Biochemist: The target is the H/ACA RNA-protein complex protein Gar1 from Hadesarchaea archaeon: MKILGKVLHKGSKGLIIKCTFVPKLGKPVFDGRKRRVGEISDIFGPTTEPYAVIKTASEIDPSNLLGSTIYYEEEGVEKRRK

The starting antibody Fv, numbered sequentially along each chain, is: VH: EVQLQESGPSLVKPSQTLSLTCSVTGDSITNDAWSWIRKFPGNKLEYMGYIDLDGKTYYHPSLKSRISITRDTSKNQYYLQLNSVTTEDTATYYCASSLLDVWGAGTTVTVSS VL: DIVLTQSPATLSVTPGDSVSLSCRASQSVGSFLHWYQQKSHESPRLLIKYASTLESGIPSRFSGSGSGTDFTLSINSVETEDFGMYFCQQDYSTSYTFGGGTKLEIK

A model of the two together, with the target as the first chain:
């Protein structure tokens, strides 16, 4: 897991995150307890300052994620379970 | 393959502090959140708390005054301290990953005078 | 705390029978409900995550269904290795809770 970024605010299509790297569309994202809280639905901004839109899982109140750190599973990491 | 192993005393006297260590191998402790769970006689499971990816802790409210969970990233270990134990704290203690998909073997702790 | 109520407490079956185990939450947990098996002298083993997703390496005779407050673990054609305790667990809240368990035993 690596830090994708912190949730800046709620947009019309989902939560807006200022990313530390350019993520991939459709990938799941996680909270600090590694719970799956949504997926990347859009990416925008310059490559030196990328932003992502997170479509939150329907069970999650998006306002509870404001200001929190969002995590991204690193590419090439297979299942670490048996 | 991620593996977890509990270590610590099997016998603790009432009013003492129970201290357990979980050693993690096969991954860095900073790549997950880590939990402590206990199983009482009679097969009841109680979730005790976790330390998250940021090193922040969450404790079950019934234990909040007595529990501490910490980690040492240089040793790849995390710890449970439970203060002021009573015989009702007699249980098998497990460490586990946050998704509870990887568990240690468990260590039985008896609290007896 | 979110209370998870499992029923029945004990289920006695013959190998080859198909069974369903119930877990009811005191409030909605969405799909944040997971199922575990624990055999005697072993650690719990994750079977089903997020209500219905089969964990890698778990036999396909196990399945899960439900959302919100009512959840079911199903075992199609019970095998002798399936006897033991079954627990549901929610991680919707930061105060994770377990159900009281269902004992699956040989008739």

Structural biologist: All structures and outcomes here are computed predictions, untested by experiment.

Biochemist: Light Phe32, in CDR-L1, rests against the target's Arg35, Glu59 and Ile60. Can I order light F32L without worrying about losing binding?

Structural biologist: Yes, predicted binding improves. Leu32 touches only Glu59, and the pose shifts. Heavy Asn31 gains a backbone hydrogen bond to target Lys34, and heavy Leu99 and light Tyr50 reach the target, although a salt bridge and two hydrogen bonds disappear. The smaller side chain probably lets the antibody settle differently. This becomes the parent sequence.

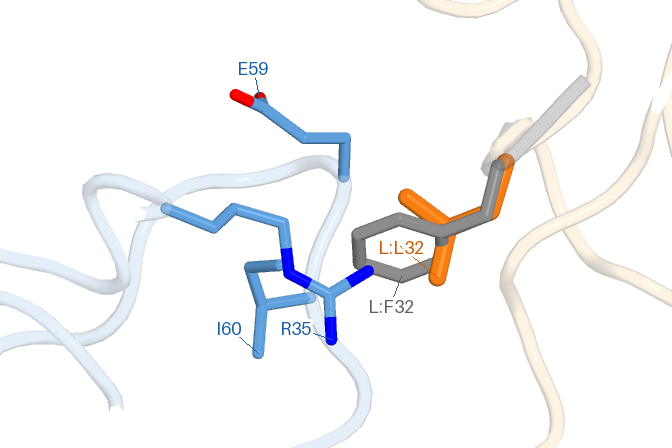
Light F32L near target Arg35, Glu59 and Ile60, with the old binder overlaid on the new pose, the old side chain gray, the new one orange and target residues blue. Throughout, dashed lines are the polar contacts of just the one model drawn; the discussion ignores those that don't recur across predictions.

Biochemist: Heavy Ala33, in CDR-H1, touches target Arg33, while light Ser56, in CDR-L2, has no steady contact. Is heavy A33V/light S56D beneficial?

Structural biologist: No, it is predicted to be highly detrimental. No reliable pose emerges, and this mutant alone cannot tell us which change is responsible.

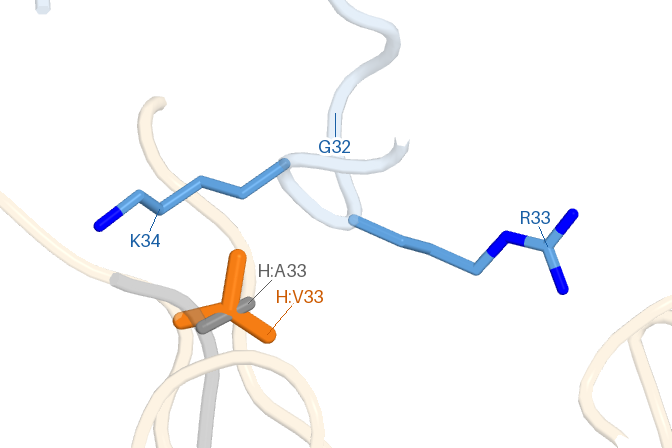
Heavy A33V beside target Gly32, Arg33 and Lys34.

Biochemist: Heavy Ser98, in CDR-H3, hydrogen-bonds to the backbone of target Arg33. Does heavy S98G make the binder less effective?

Structural biologist: No, more effective in the prediction. Gly98 bonds to Arg33 through its own backbone. Removing the side chain may give the loop room or flexibility to approach. The parent sequence now includes this change.

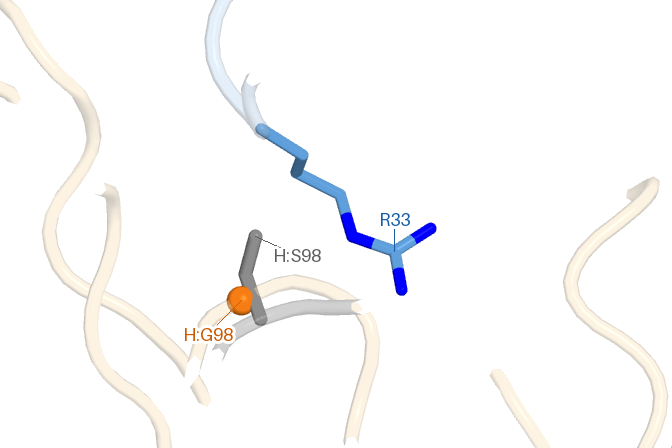
Heavy S98G beside target Arg33.

Biochemist: Light Tyr96, in CDR-L3, lies against target Arg33 and hydrogen-bonds to it. Is light Y96H safe to order?

Structural biologist: Yes, binding is expected to hold steady. His96 keeps the packing without the hydrogen bond, while light Asp91 trades packing on Arg33 for a backbone bond to target Arg35. A ring against the arginine seems sufficient. With no gain, the parent sequence stays.

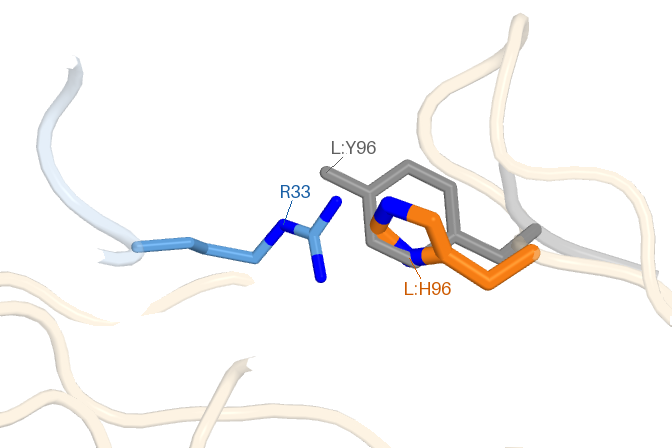
Light Y96H beside target Arg33.

Biochemist: Does heavy A33V on its own help, given the alanine's contact with target Arg33?

Structural biologist: No, predicted binding falls sharply. Valine still touches Arg33, but the pose moves. Despite new polar contacts elsewhere, heavy Asn31 and Gly98 lose their backbone bonds to the target, and heavy Leu99 leaves Arg33. The space seems too tight for a branched side chain, which could also explain the earlier double mutant.

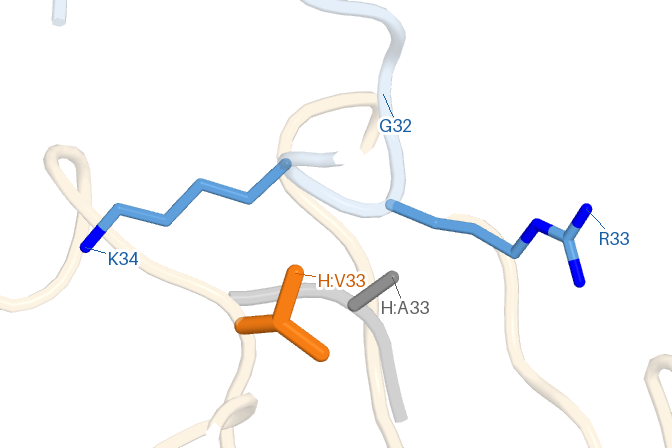
Heavy A33V with target Gly32, Arg33 and Lys34.

Biochemist: Light Asp91, in CDR-L3, packs against target Arg33 and forms salt bridges with both Arg33 and Arg35. Does light D91Q weaken the binder?

Structural biologist: Yes, greatly, according to the model, which finds no convincing pose. Glutamine is longer and neutral, so it presumably cannot balance the two positive charges.

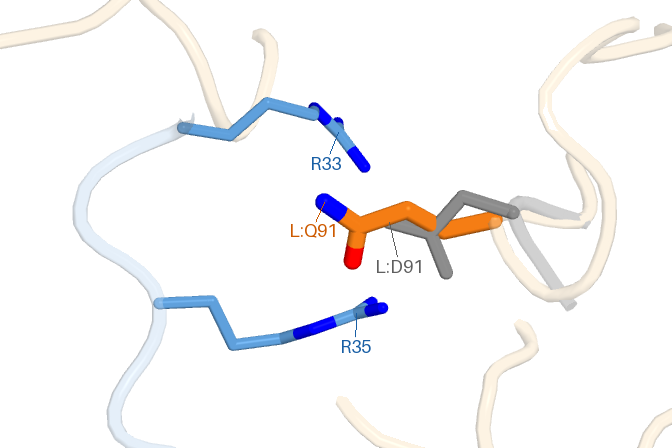
Light D91Q overlaid on the parent's pose, with target Arg33 and Arg35.

Biochemist: Can I safely order light D91S, putting a small polar residue in place of that bridging aspartate?

Structural biologist: No, binding likely drops steeply, again without a dependable pose. Both a longer and a shorter neutral residue fare badly, which points to the missing charge.

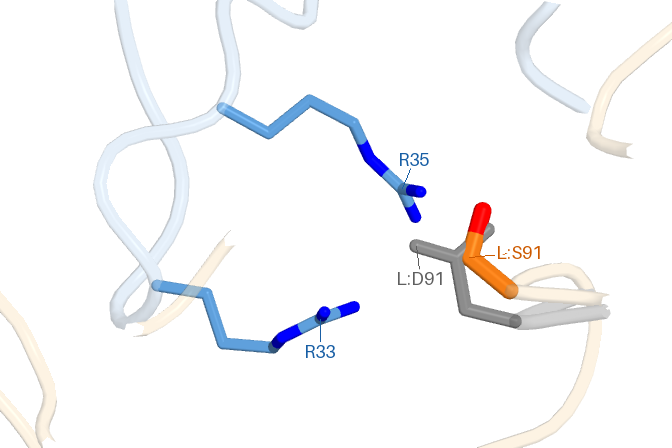
Light D91S overlaid on the parent's pose, with target Arg33 and Arg35.

Biochemist: Heavy Leu99, in CDR-H3, spans target Arg33, Lys34 and Arg35, and light Tyr96 bonds to Arg33. Is heavy L99I/light Y96H an advantage?

Structural biologist: No, it is predicted to be inconsequential. Ile99 touches only Arg35, and His96 behaves as before. Since the histidine alone makes little difference, isoleucine appears tolerated too. Neither is kept.

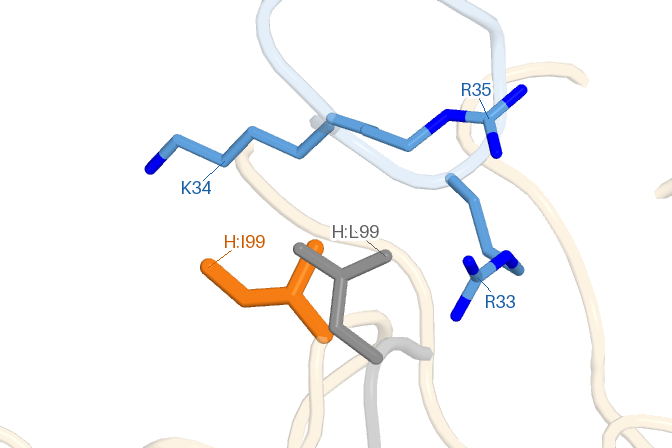
Heavy L99I beside target Arg33, Lys34 and Arg35.

Biochemist: Heavy Asp52, in CDR-H2, touches target Gly32, and light Leu32 now touches Arg35 and Glu59. Is heavy D52M/light L32F less effective?

Structural biologist: Yes, far less in the prediction. Met52 additionally reaches target Arg33 and Phe32 regains Ile60, but the pose shifts, costing heavy Gly98 its bond to Arg33 and heavy Leu99 its packing there. Restoring phenylalanine plausibly undoes the earlier gain, though methionine's share is unknown.

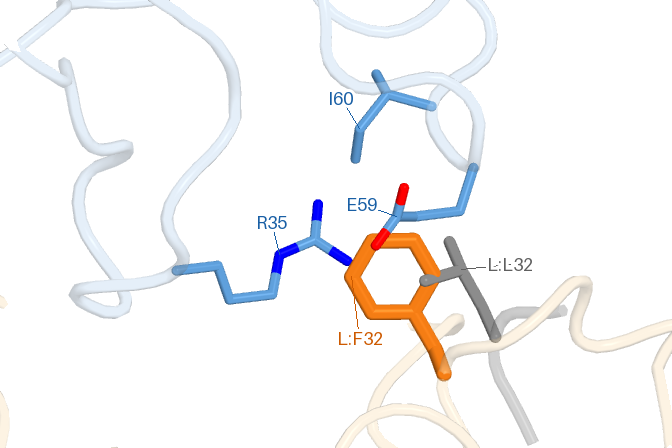
Light L32F beside target Arg35, Glu59 and Ile60.

Biochemist: Heavy Leu53, in CDR-H2, nestles against target Met1, Gly32, Lys34 and Tyr71, with a backbone-to-backbone hydrogen bond to Gly32. Can I order heavy L53F without losing binding?

Structural biologist: No, a large loss is predicted. Phenylalanine touches the same four residues and new contacts appear elsewhere, but the backbone bond is gone. The ring may hold the two main chains apart.

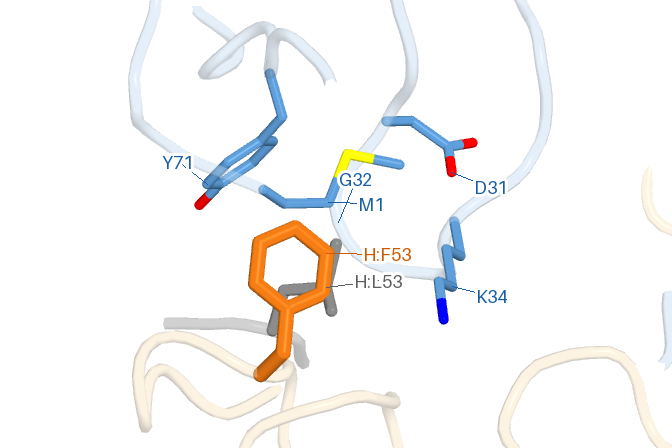
Heavy L53F among target Met1, Asp31, Gly32, Lys34 and Tyr71.

Biochemist: In CDR-H1, heavy Asn31 bonds through its backbone to target Lys34, and heavy Asp32 leans on that lysine. Is heavy N31Q/D32G beneficial?

Structural biologist: No, modelled binding is about the same. Gln31 keeps the backbone bond and adds one to the backbone of target Met1, while Gly32 only grazes Lys34. Either these side chains matter little or the effects cancel. The parent sequence stands.

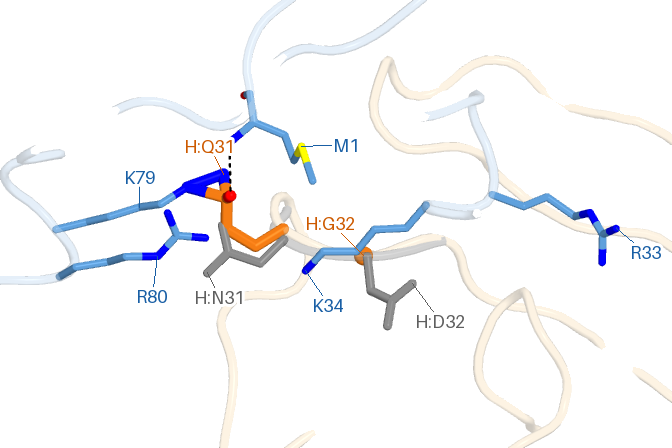
Heavy N31Q/D32G with target Met1, Arg33, Lys34, Lys79 and Arg80.

Biochemist: Light Tyr50, in CDR-L2, sits against target Glu59. Does light Y50N reduce effectiveness?

Structural biologist: No, it is predicted to be equally effective. Asparagine hardly reaches Glu59, suggesting that this contact contributes little. Tyrosine stays.

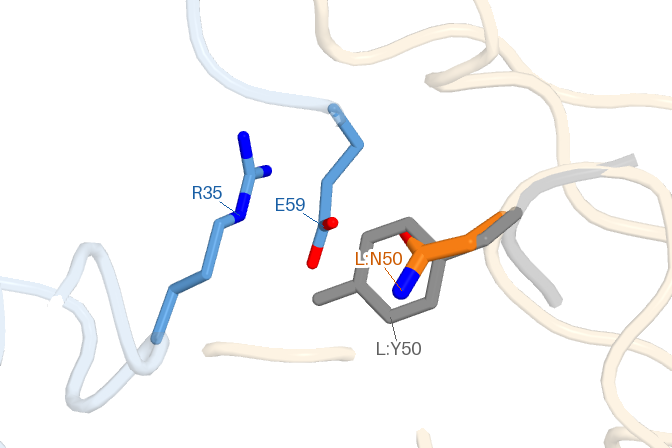
Light Y50N near target Arg35 and Glu59.

Biochemist: Is heavy L53Y a safe order, replacing the leucine that bonds to target Gly32 and touches Met1, Lys34 and Tyr71?

Structural biologist: No, binding is expected to fall a long way, and no trustworthy pose is found. Together with phenylalanine, this suggests that aromatic rings are too bulky here.

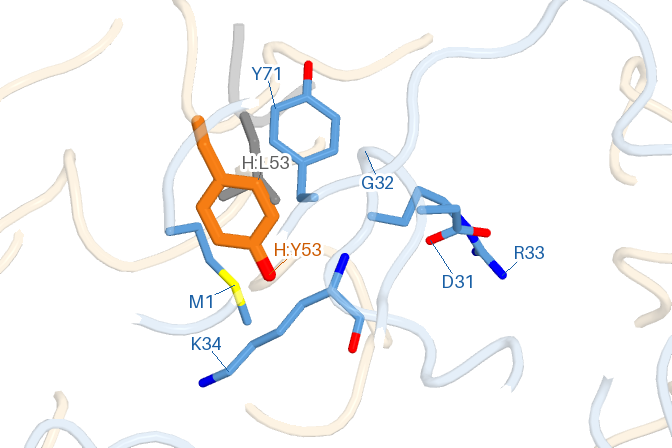
Heavy L53Y with target Met1, Asp31, Gly32, Arg33, Lys34 and Tyr71.

Biochemist: Is there a benefit in light L32M, where leucine meets target Arg35 and Glu59?

Structural biologist: No, the predicted effect is negligible. Methionine keeps only the Arg35 contact. Being flexible, it probably fits where the rigid phenylalanine ring is awkward. Leucine remains.

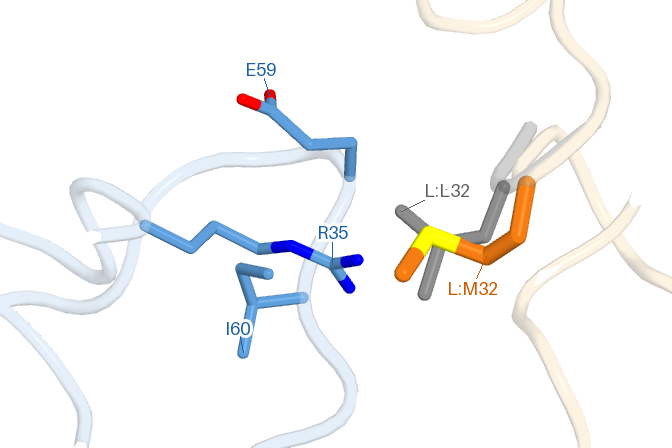
Light L32M near target Arg35, Glu59 and Ile60.

Biochemist: Does light Y50L, replacing the ring against target Glu59, impair the binder?

Structural biologist: No, computed binding is comparable. Leucine keeps that contact, and with asparagine also accepted, the position looks permissive. The parent sequence is unchanged.

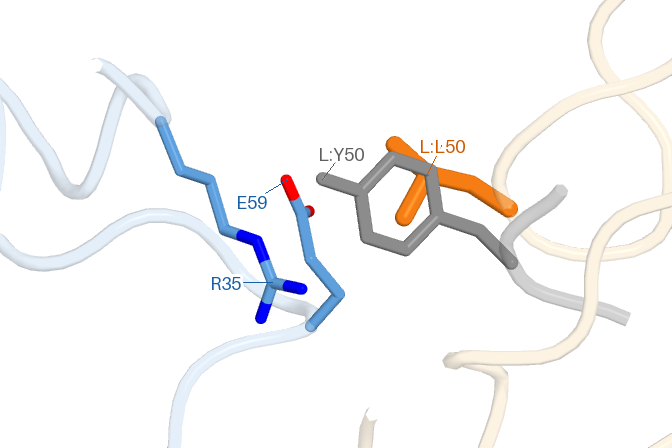
Light Y50L near target Arg35 and Glu59.

Biochemist: Heavy Asp52 touches target Gly32, and heavy Leu99 covers Arg33 through Arg35. Can I order heavy D52T/L99V without concern?

Structural biologist: No, binding likely drops. Thr52 still touches Gly32, while Val99 reaches only Arg35. The tolerated isoleucine has that same reduced reach, so contacts alone don't explain the loss. Valine's smaller size or the missing aspartate charge could be responsible.

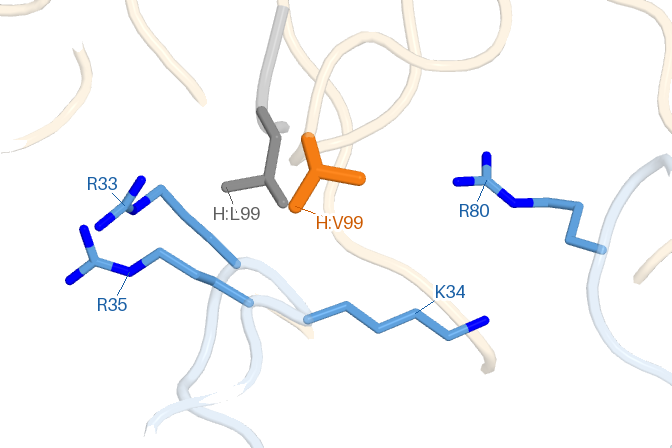
Heavy L99V with target Arg33, Lys34, Arg35 and Arg80.

Biochemist: Heavy Lys56, in CDR-H2, has no lasting contact, while heavy Leu99 lies along the target's basic loop. Does heavy K56H/L99E aid engagement?

Structural biologist: No, it is predicted to be very harmful, with no credible pose. Glutamate might seem suited to a basic loop, but it could be replacing useful nonpolar packing with a poorly placed charge. The histidine's part cannot be separated out.

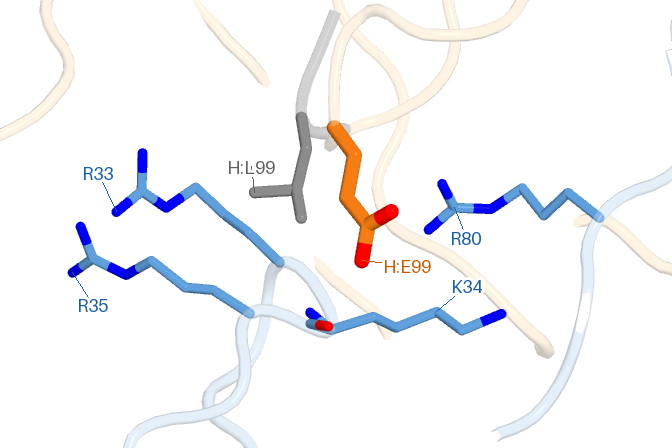
Heavy L99E with target Arg33, Lys34, Arg35 and Arg80.

Biochemist: Heavy Ile29, in CDR-H1, makes no steady target contact, and light Tyr96 both packs against and bonds to target Arg33. Does heavy I29V/light Y96F make the binder less effective?

Structural biologist: No, the prediction is that it becomes more effective. Val29 stays clear of the target, and Phe96 keeps the packing without the hydroxyl. Phenylalanine may suit the arginine better, or valine may subtly adjust its loop, but neither is isolated. Both are carried forward.

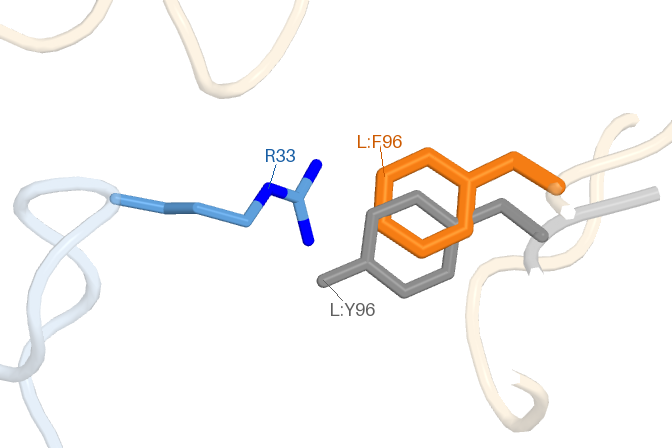
Light Y96F beside target Arg33.

Biochemist: Which design is best overall?

Structural biologist: That one, with heavy I29V/S98G and light F32L/Y96F. It has a confidently modelled interface and far better predicted binding than the start: VH: EVQLQESGPSLVKPSQTLSLTCSVTGDSVTNDAWSWIRKFPGNKLEYMGYIDLDGKTYYHPSLKSRISITRDTSKNQYYLQLNSVTTEDTATYYCASGLLDVWGAGTTVTVSS VL: DIVLTQSPATLSVTPGDSVSLSCRASQSVGSLLHWYQQKSHESPRLLIKYASTLESGIPSRFSGSGSGTDFTLSINSVETEDFGMYFCQQDYSTSFTFGGGTKLEIK

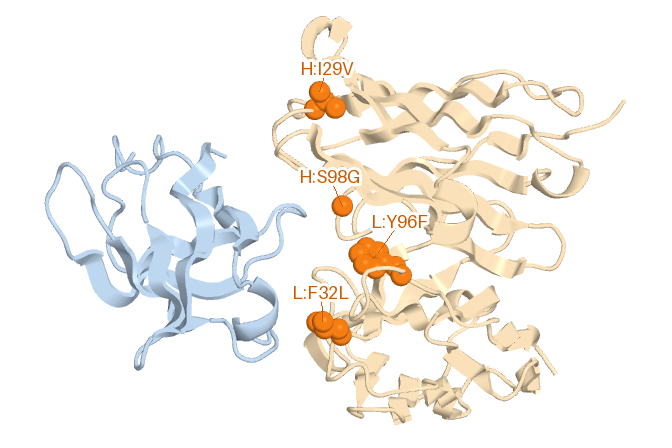
The final complex, with the target pale blue, the binder pale orange and side chains that differ from the start as orange spheres.

Biochemist: What does this target want from a binder?

Structural biologist: The predictions favor a close fit around its loop from Gly32 to Arg35, especially Arg33. They favor a negative charge at light 91 to pair with both arginines, a ring at light 96 with no need for a hydroxyl, and tiny residues at heavy 33 and 98. Leucine suits heavy 53, preserving the backbone bond to target Gly32, and leucine or isoleucine suits heavy 99. Light 32 does best with leucine or methionine, while light 50 is forgiving.

They disfavor neutralizing light Asp91, enlarging heavy Ala33, and aromatic rings at heavy 53 or light 32. Replacing heavy Asp52, or putting valine or glutamate at heavy 99, also looks risky, though that evidence comes only from paired changes.